Biochemist: The target is the STAS/SEC14 domain-containing protein from Croceivirga radicis.

Target sequence: MLVLKRYIGLIKARSSMAFTINWLDSGVYVNHYGDVWVSDIHKTDNLLYGDERFNSISFQIYDMTGLEKVFEGEKEIKTVVGYDMGATFWKNKMKVAVVSDNNPMVEELYHVYKEGMAHTSWEINLFKTLEEAKSWCGSLKANFLDQ

Starting minibinder: MVEELLAELLEDEDEEDAFIFLEGFANAVVPIYASRGKDPSEIRKYYNEFQEAADNGDLEKAIKVLEKILEVVKQ

Modelled complex:
Amino acid sequence: MLVLKRYIGLIKARSSMAFTINWLDSGVYVNHYGDVWVSDIHKTDNLLYGDERFNSISFQIYDMTGLEKVFEGEKEIKTVVGYDMGATFWKNKMKVAVVSDNNPMVEELYHVYKEGMAHTSWEINLFKTLEEAKSWCGSLKANFLDQ
Amino acid sequence: MVEELLAELLEDEDEEDAFIFLEGFANAVVPIYASRGKDPSEIRKYYNEFQEAADNGDLEKAIKVLEKILEVVKQ
């Protein structure tokens, strides 16, 4: 707690970055782009879990193809793992797809996340394209960019 | 079942990392509980006890209090 609180306080001073959340019938699409801190991924989890629509989804797609830089690392991803482990208590069946095309920063963090979630009932996979992720999640016909 | 996941986590990680995981876990409980239309004040005192135990570095107490929080949310 104390260590985590100090860490969160240190990272609040960073410049802004962008993500979007698009809720679907059976899932959610989250797009992270530009310069991203791992703590912003934690912020999106906060928004998803606090939304009642989370009760009815079976997949999450995290599109990372627009990332330029990723700040923060392994310790911050472990916080996200803890948060998602808590969520498995309410949703014991979930697919989490990460989309990234050969970005070594994303692949390194993905590996930490997948290992941390290995003991849970959630399925975690990495795809190079959004189409592959949609296929795996069973949502090929969804238009994630349509309003 | 949650106790088993926590015990496995703590066996494989150092204590600082274990607190990171436990805090993430505990912080997920409140927004999910509230999103089910329930009053999170029912668990507030236990959540405060959890934060106090974690601030004091008392891992064993933090785990026991988290187990109490989970018992309340299962009702």
């Amino acid at each position: 707690m104390l260590v985590l609180k100090r860490y969160i306080g240190l990272i609040k001073a960073r410049s802004s970055m962008a993500f979007t959340i698009n809720w679907l019938d059976s899932g959610v699409y989250v797009n992270h782009y530009g310069d991203v801190w791992v703590s912003d991924i934690h912020k999106t989890d906060n928004l998803l879990y606090g939304d009642e629509r989370f009760n009815s989804i079976s997949f999450q797609i995290y599109d990372m193809t627009g990332l330029e830089k990723v700040f923060e690392g392994e310790k911050e991803i472990k916080t996200v793992v803890g948060y998602d482990m808590g969520a498995t208590f309410w949703k014991n069946k979930m697919k989490v797809a990460v989309v990234s095309d050969n970005n070594p920063m994303v692949e390194e963090l993905y590996h930490v996340y997948k290992e941390g979630m290995a003991h849970t009932s959630w399925e975690i996979n990495l795809f190079k394209t959004l189409e592959e992720a949609k296929s795996w999640c069973g949502s090929l016909k969804a238009n994630f960019l349509d309003q | 079942m949650v106790e088993e996941l926590l015990a496995e986590l703590l066996e494989d990680e150092d204590e600082e990392d274990a607190f990171i995981f436990l805090e993430g876990f505990a912080n997920a409980v409140v927004p999910i509980y509230a999103s089910r239309g329930k009053d999170p004040s029912e668990i507030r005192k236990y959540y405060n006890e959890f934060q106090e135990a974690a601030d004091n570095g008392d891992l064993e107490k933090a785990i026991k209090v988290l187990e109490k929080i989970l018992e309340v949310v299962k009702q």

Structural biologist: All the structures and effects on binding discussed here are computed predictions, not laboratory measurements.

Biochemist: The first design makes two mutations in the binder, E23->R and L70->I. What happens?

Structural biologist: Predicted affinity is about the same, so the starting design remains the incumbent. E23 in helix 2 only grazes target M1, and L70 in helix 4 rests against target F89. Neither replacement keeps a steady contact, which suggests that these interactions contribute little.

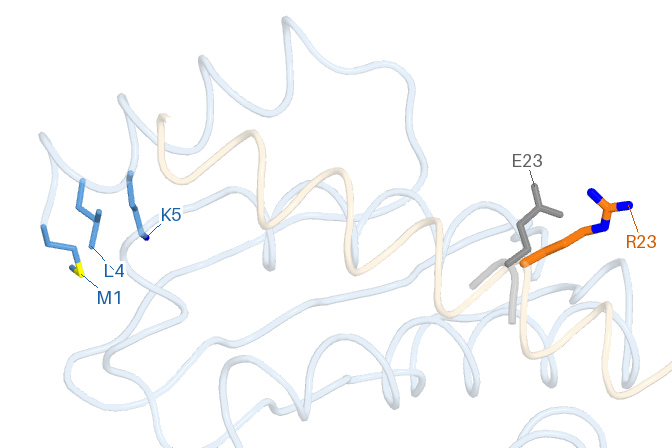
E23->R near target M1, L4 and K5, with the old side chain gray, the new one orange and target residues blue. Throughout, dashed lines are the polar contacts of just the one model drawn; the description keeps to bonds found in a majority of the models.

Biochemist: What about F21->D with R36->L?

Structural biologist: This design is expected to be a weaker binder. In helix 2 of the incumbent, F21 lies against target K78 and V81, while R36 hydrogen-bonds to target N55 and leans on W90. The mutant cannot be placed reliably on the target. Aspartate puts a charge where a greasy ring sits and leucine cannot make arginine's hydrogen bond, so either could be responsible.

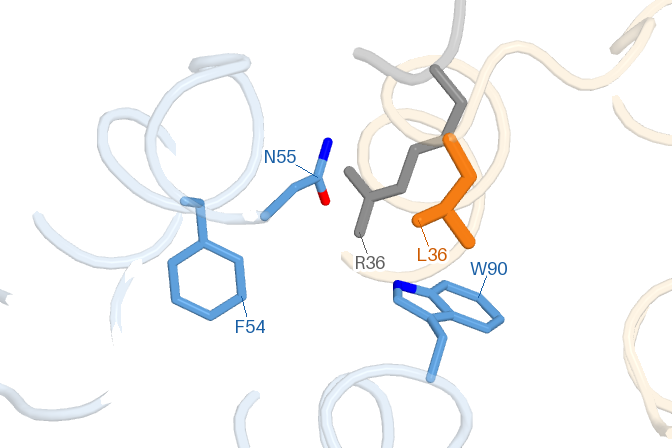
R36->L beside target F54, N55 and W90.

Biochemist: And I20->W with F25->T, both in helix 2?

Structural biologist: The pair is predicted to impair binding. I20 fits against target K78 and T79. F25 covers target M85 and G86, and its backbone hydrogen-bonds to that of G82. The mutant's position is uncertain, so I can only infer that tryptophan is too bulky, that threonine leaves a hydrophobic patch uncovered, or both.

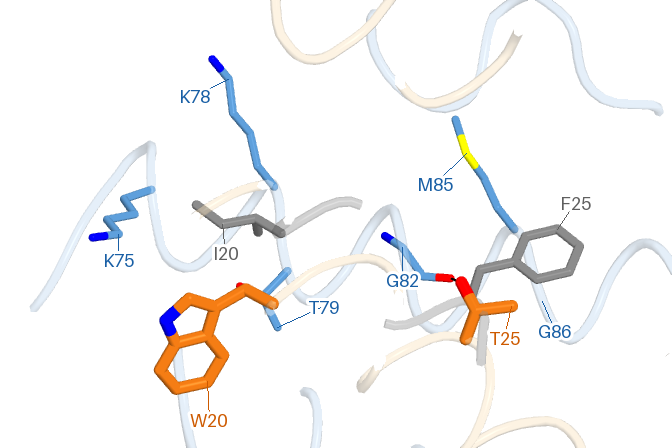
F25->T and I20->W with target K75, K78, T79, G82, M85 and G86.

Biochemist: How does the design with E8->D and E16->A fare?

Structural biologist: Its predicted affinity is essentially unchanged, and the incumbent stays. E8 in helix 1 touches and hydrogen-bonds to target H119, and E16 in helix 2 forms a salt bridge with target K75. The shorter replacements lose these interactions. Exposed polar pairs often add little because water competes for both partners, which may apply here.

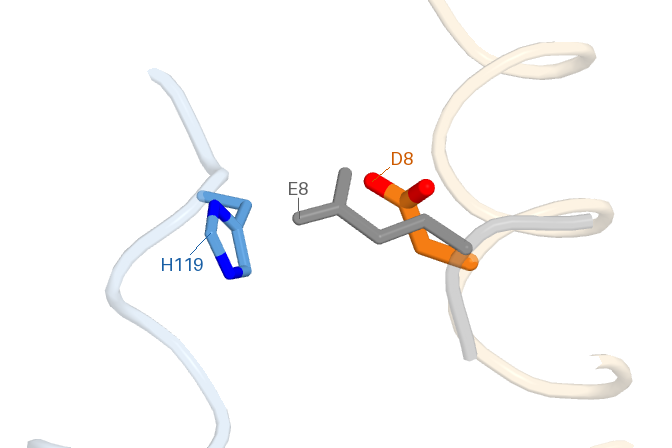
E8->D next to target H119.

Biochemist: Suppose the mutations are E16->S and Q51->Y.

Structural biologist: Then the design is predicted to bind more weakly, and no dependable binding arrangement emerges. Serine gives up the salt bridge to target K75, but so does alanine without evident cost. That raises suspicion about binder position 51 in helix 3, where glutamine touches target M1 and a tyrosine ring may fit poorly, though neither mutation is tested alone.

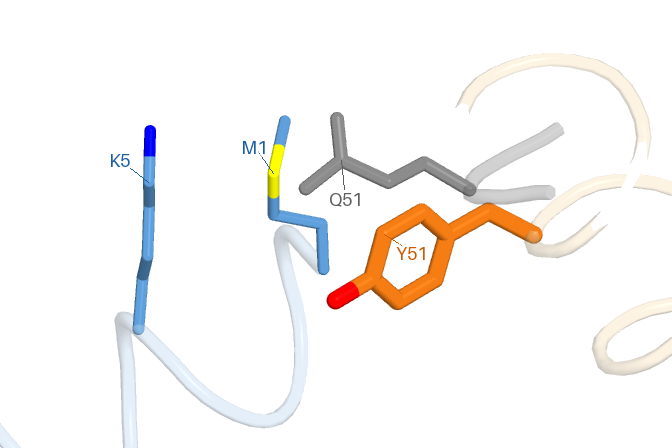
Q51->Y near target M1 and K5.

Biochemist: What comes of V29->L with D55->F?

Structural biologist: There is no real shift in predicted affinity, so neither is kept. V29 in helix 2 just brushes target W90, whereas the longer leucine settles against target G86. Binder position 55 in helix 3 makes no lasting contact with either side chain. Meanwhile E8 loses its hold on target H119, so small gains and losses may cancel.

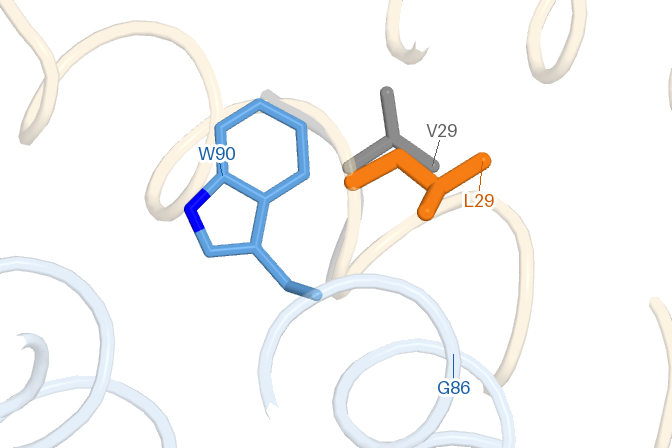
V29->L with target G86 and W90.

Biochemist: Next, I32->V and Q51->D?

Structural biologist: Predicted affinity is lower. I32 in helix 2 nestles among target Y49, A87 and W90, and valine, one carbon smaller, might fill that hydrophobic spot less well. Aspartate at binder position 51 is shorter than glutamine and brings a charge near target M1. With no trustworthy model of this complex, I cannot apportion the loss.

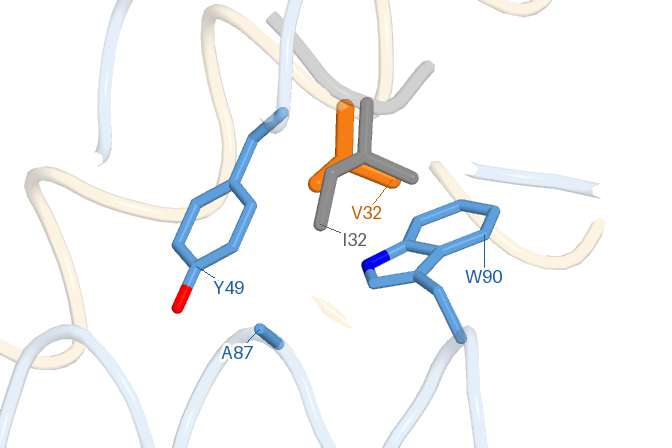
I32->V among target Y49, A87 and W90.

Biochemist: What do E16->L and F50->L do?

Structural biologist: They are predicted to weaken binding, and they leave the binder's placement unresolved. Leucine cannot pair with target K75, but that salt bridge already looks dispensable. F50 in helix 3 has no steady contact with the target, so the contacts do not explain this result. Perhaps its ring supports the binder's own fold.

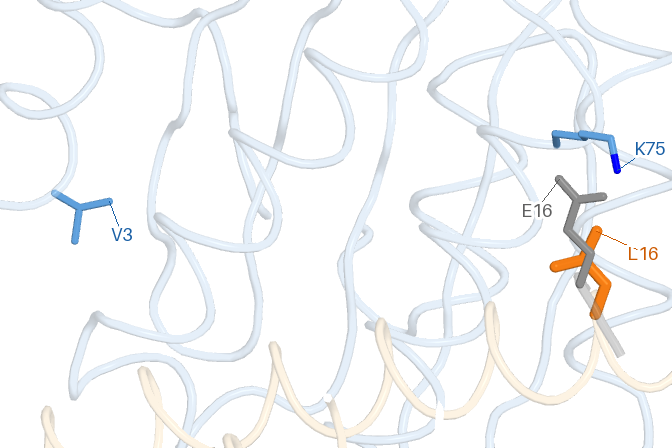
E16->L near target V3 and K75.

Biochemist: How about F21->Y together with F25->Y?

Structural biologist: This design is expected to be a stronger binder and becomes the incumbent. The tyrosines do what the phenylalanines do: Y21 lies on target K78 and V81, and Y25 covers target M85 and G86 while retaining the backbone hydrogen bond to G82. Elsewhere, E16 loses its salt bridge to target K75. The contacts do not account for the gain, although hydroxyl groups might suit partly exposed ring edges.

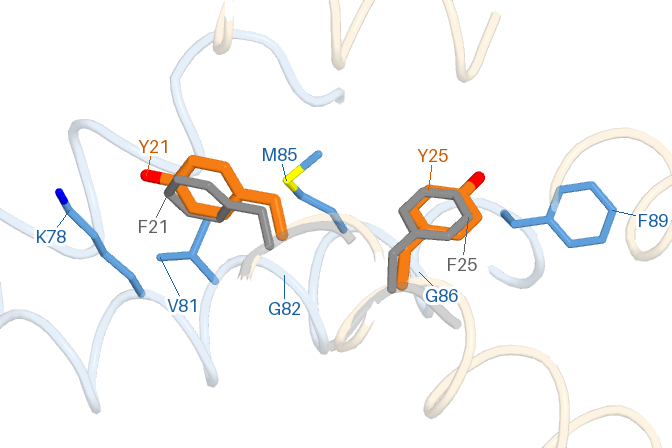
F25->Y and F21->Y with target K78, V81, G82, M85, G86 and F89.

Biochemist: With those tyrosines in place, what about G24->R and L70->F?

Structural biologist: Predicted affinity is far lower, with no credible placement on the target. G24 in helix 2 skims target T79, G82 and Y83, and a long, charged arginine may not fit between the closely apposed helices. Phenylalanine at binder position 70 could also crowd target F89, which the leucine already touches. Their separate effects are unknown.

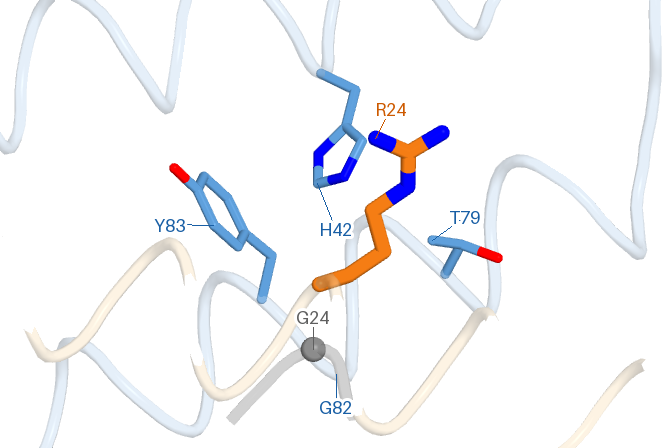
G24->R facing target H42, T79, G82 and Y83.

Biochemist: And the helix 2 mutations A28->N and Y33->H?

Structural biologist: That design is predicted to bind more weakly than the incumbent. A28 sits against target Y83 and G86, and Y33 against target W90. Both replacements are more polar, and histidine offers the tryptophan a smaller ring to pack with. The mutant complex is too uncertain to show which change matters.

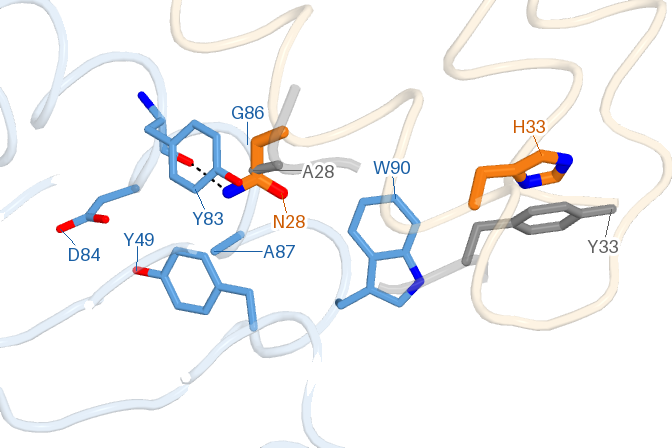
A28->N and Y33->H with target Y49, Y83, D84, G86, A87 and W90.

Biochemist: What is the result of L6->F with G24->N?

Structural biologist: Together they are predicted to improve binding, and both pass into the new incumbent. L6 in helix 1 has no steady partner, but phenylalanine reaches target M85, whose flexible, sulfur-containing side chain suits aromatic rings. N24 makes firm contact with target T79, G82 and Y83, which glycine only skims, and Y21 now also meets target G82. Filling these gaps plausibly helps, though the credit cannot be divided.

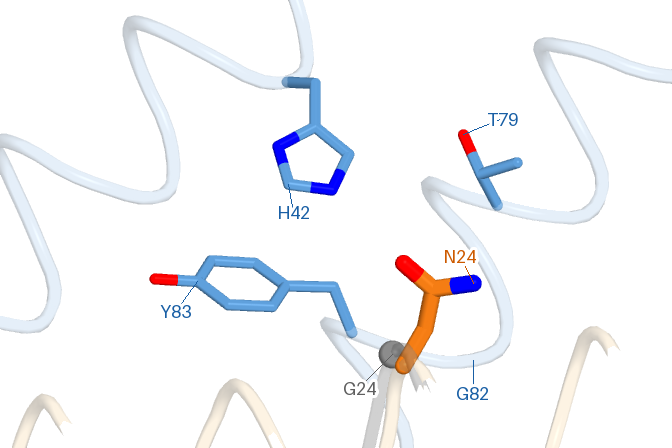
G24->N facing target H42, T79, G82 and Y83.

Biochemist: From there, what about N24->Y and K74->R?

Structural biologist: This one is expected to be a weaker binder, so N24 and K74 stay. Y24 retains contact with target T79, G82 and Y83 and extends to H42. In helix 4, arginine leans on target F89 just as lysine does. No lost contact explains the decline. Taken with the arginine result at binder position 24, it suggests limited room there, though both designs carry a second mutation.

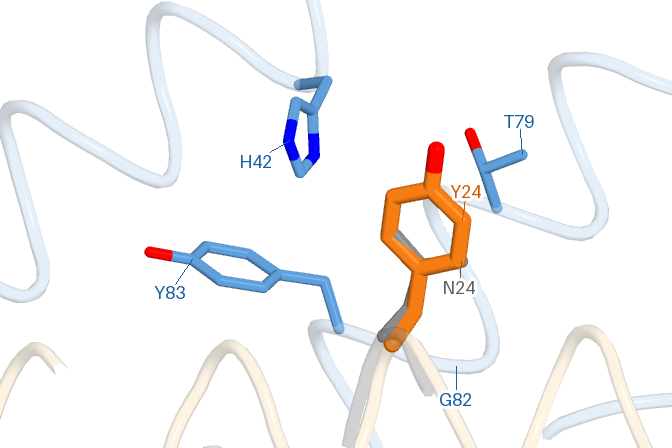
N24->Y facing target H42, T79, G82 and Y83.

Biochemist: How do P31->F and V73->A turn out?

Structural biologist: The design is predicted to bind much more tightly and takes over as the incumbent. P31 in helix 2 makes no lasting contact, whereas F31 spreads across target N46, Y49 and G50. In helix 4, A73 still touches target F89 and W90, as valine does. Binder I32 gains contact with target A87, and R36 trades target W90 for E52 and a hydrogen bond to the backbone of D51. Y21 slips away from target G82 and M85. The new aromatic contact is a likely contributor, and removing proline may steady the helix, but the alanine could matter too.

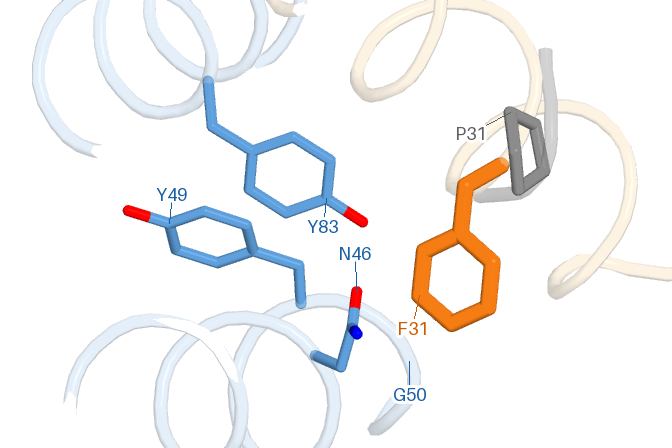
P31->F with target N46, Y49, G50 and Y83.

Biochemist: What happens with V2->I and L5->Y in helix 1?

Structural biologist: Predicted binding holds about level, and the incumbent stands. Binder position 2 has no steady target contact with either side chain. L5 rests on target M85, while tyrosine meets target H119 instead, apparently exchanging one modest contact for another.

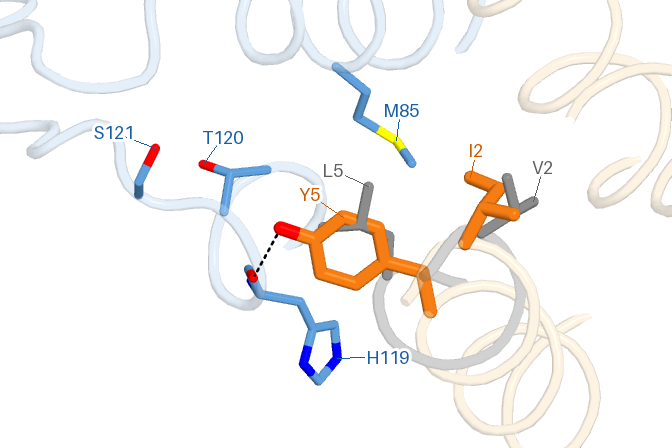
L5->Y and V2->I near target M85, H119, T120 and S121.

Biochemist: And A26->V with A28->N?

Structural biologist: These leave predicted affinity much as it is and are not carried forward. Neither side chain at binder position 26 engages the target. N28 keeps alanine's contacts with target Y83 and G86, adds Y49 and hydrogen-bonds to the backbone of Y83, but neighboring binder N27 loses touch with Y83. Asparagine is therefore tolerated here, which hints that Y33->H causes the earlier decline, although the surrounding sequence differs.

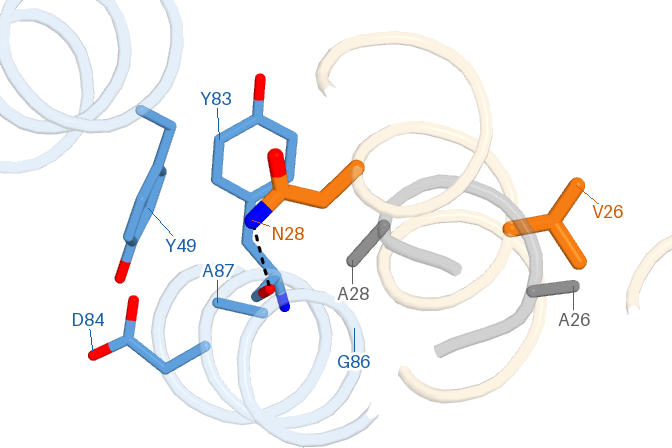
A28->N and A26->V near target Y49, Y83, D84, G86 and A87.

Biochemist: Which design comes out best overall?

Structural biologist: The one combining L6->F, F21->Y, G24->N, F25->Y, P31->F and V73->A. Its predicted affinity is far higher than the starting design's, and its interface is modelled with confidence.

Final sequence: MVEELFAELLEDEDEEDAFIYLENYANAVVFIYASRGKDPSEIRKYYNEFQEAADNGDLEKAIKVLEKILEVAKQ

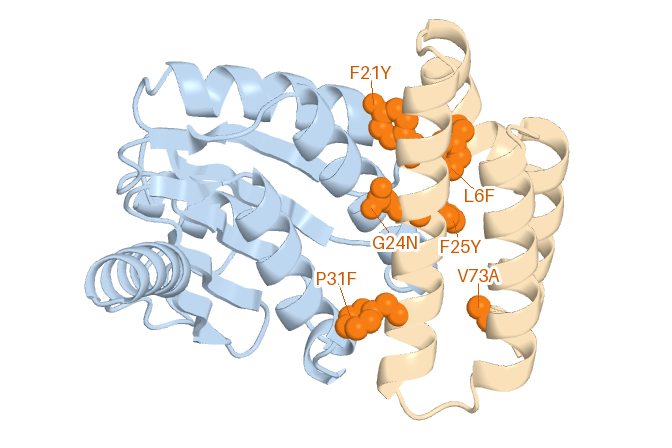
The whole final complex, with the target pale blue, the binder pale orange and side chains that differ from the start as orange spheres.

Biochemist: So what does this target want from a binder?

Structural biologist: The predictions favor a helix laid along the target's helical surface from K78 to W90 and reaching over to Y49. Aromatic side chains suit binder positions 21, 25 and 31, covering target V81, M85 and G86, and Y49 and G50, respectively. Phenylalanine at binder position 6 adds cover for M85. Position 24 appears to want a modest side chain such as asparagine. Binder I20 lies on target K78 and T79, I32 and Y33 supply hydrophobic surface around target W90, and R36 offers hydrogen bonds near target D51 and N55. Alanine suffices at binder position 73.

The polar links from binder E8 and E16 look optional. Since the mutations come in pairs, the cautions are inferences: the predictions discourage bulky side chains at binder positions 20 and 24, small or charged replacements for the rings at 21 and 25, trimming I32 or Y33, and removing the polar tip of R36.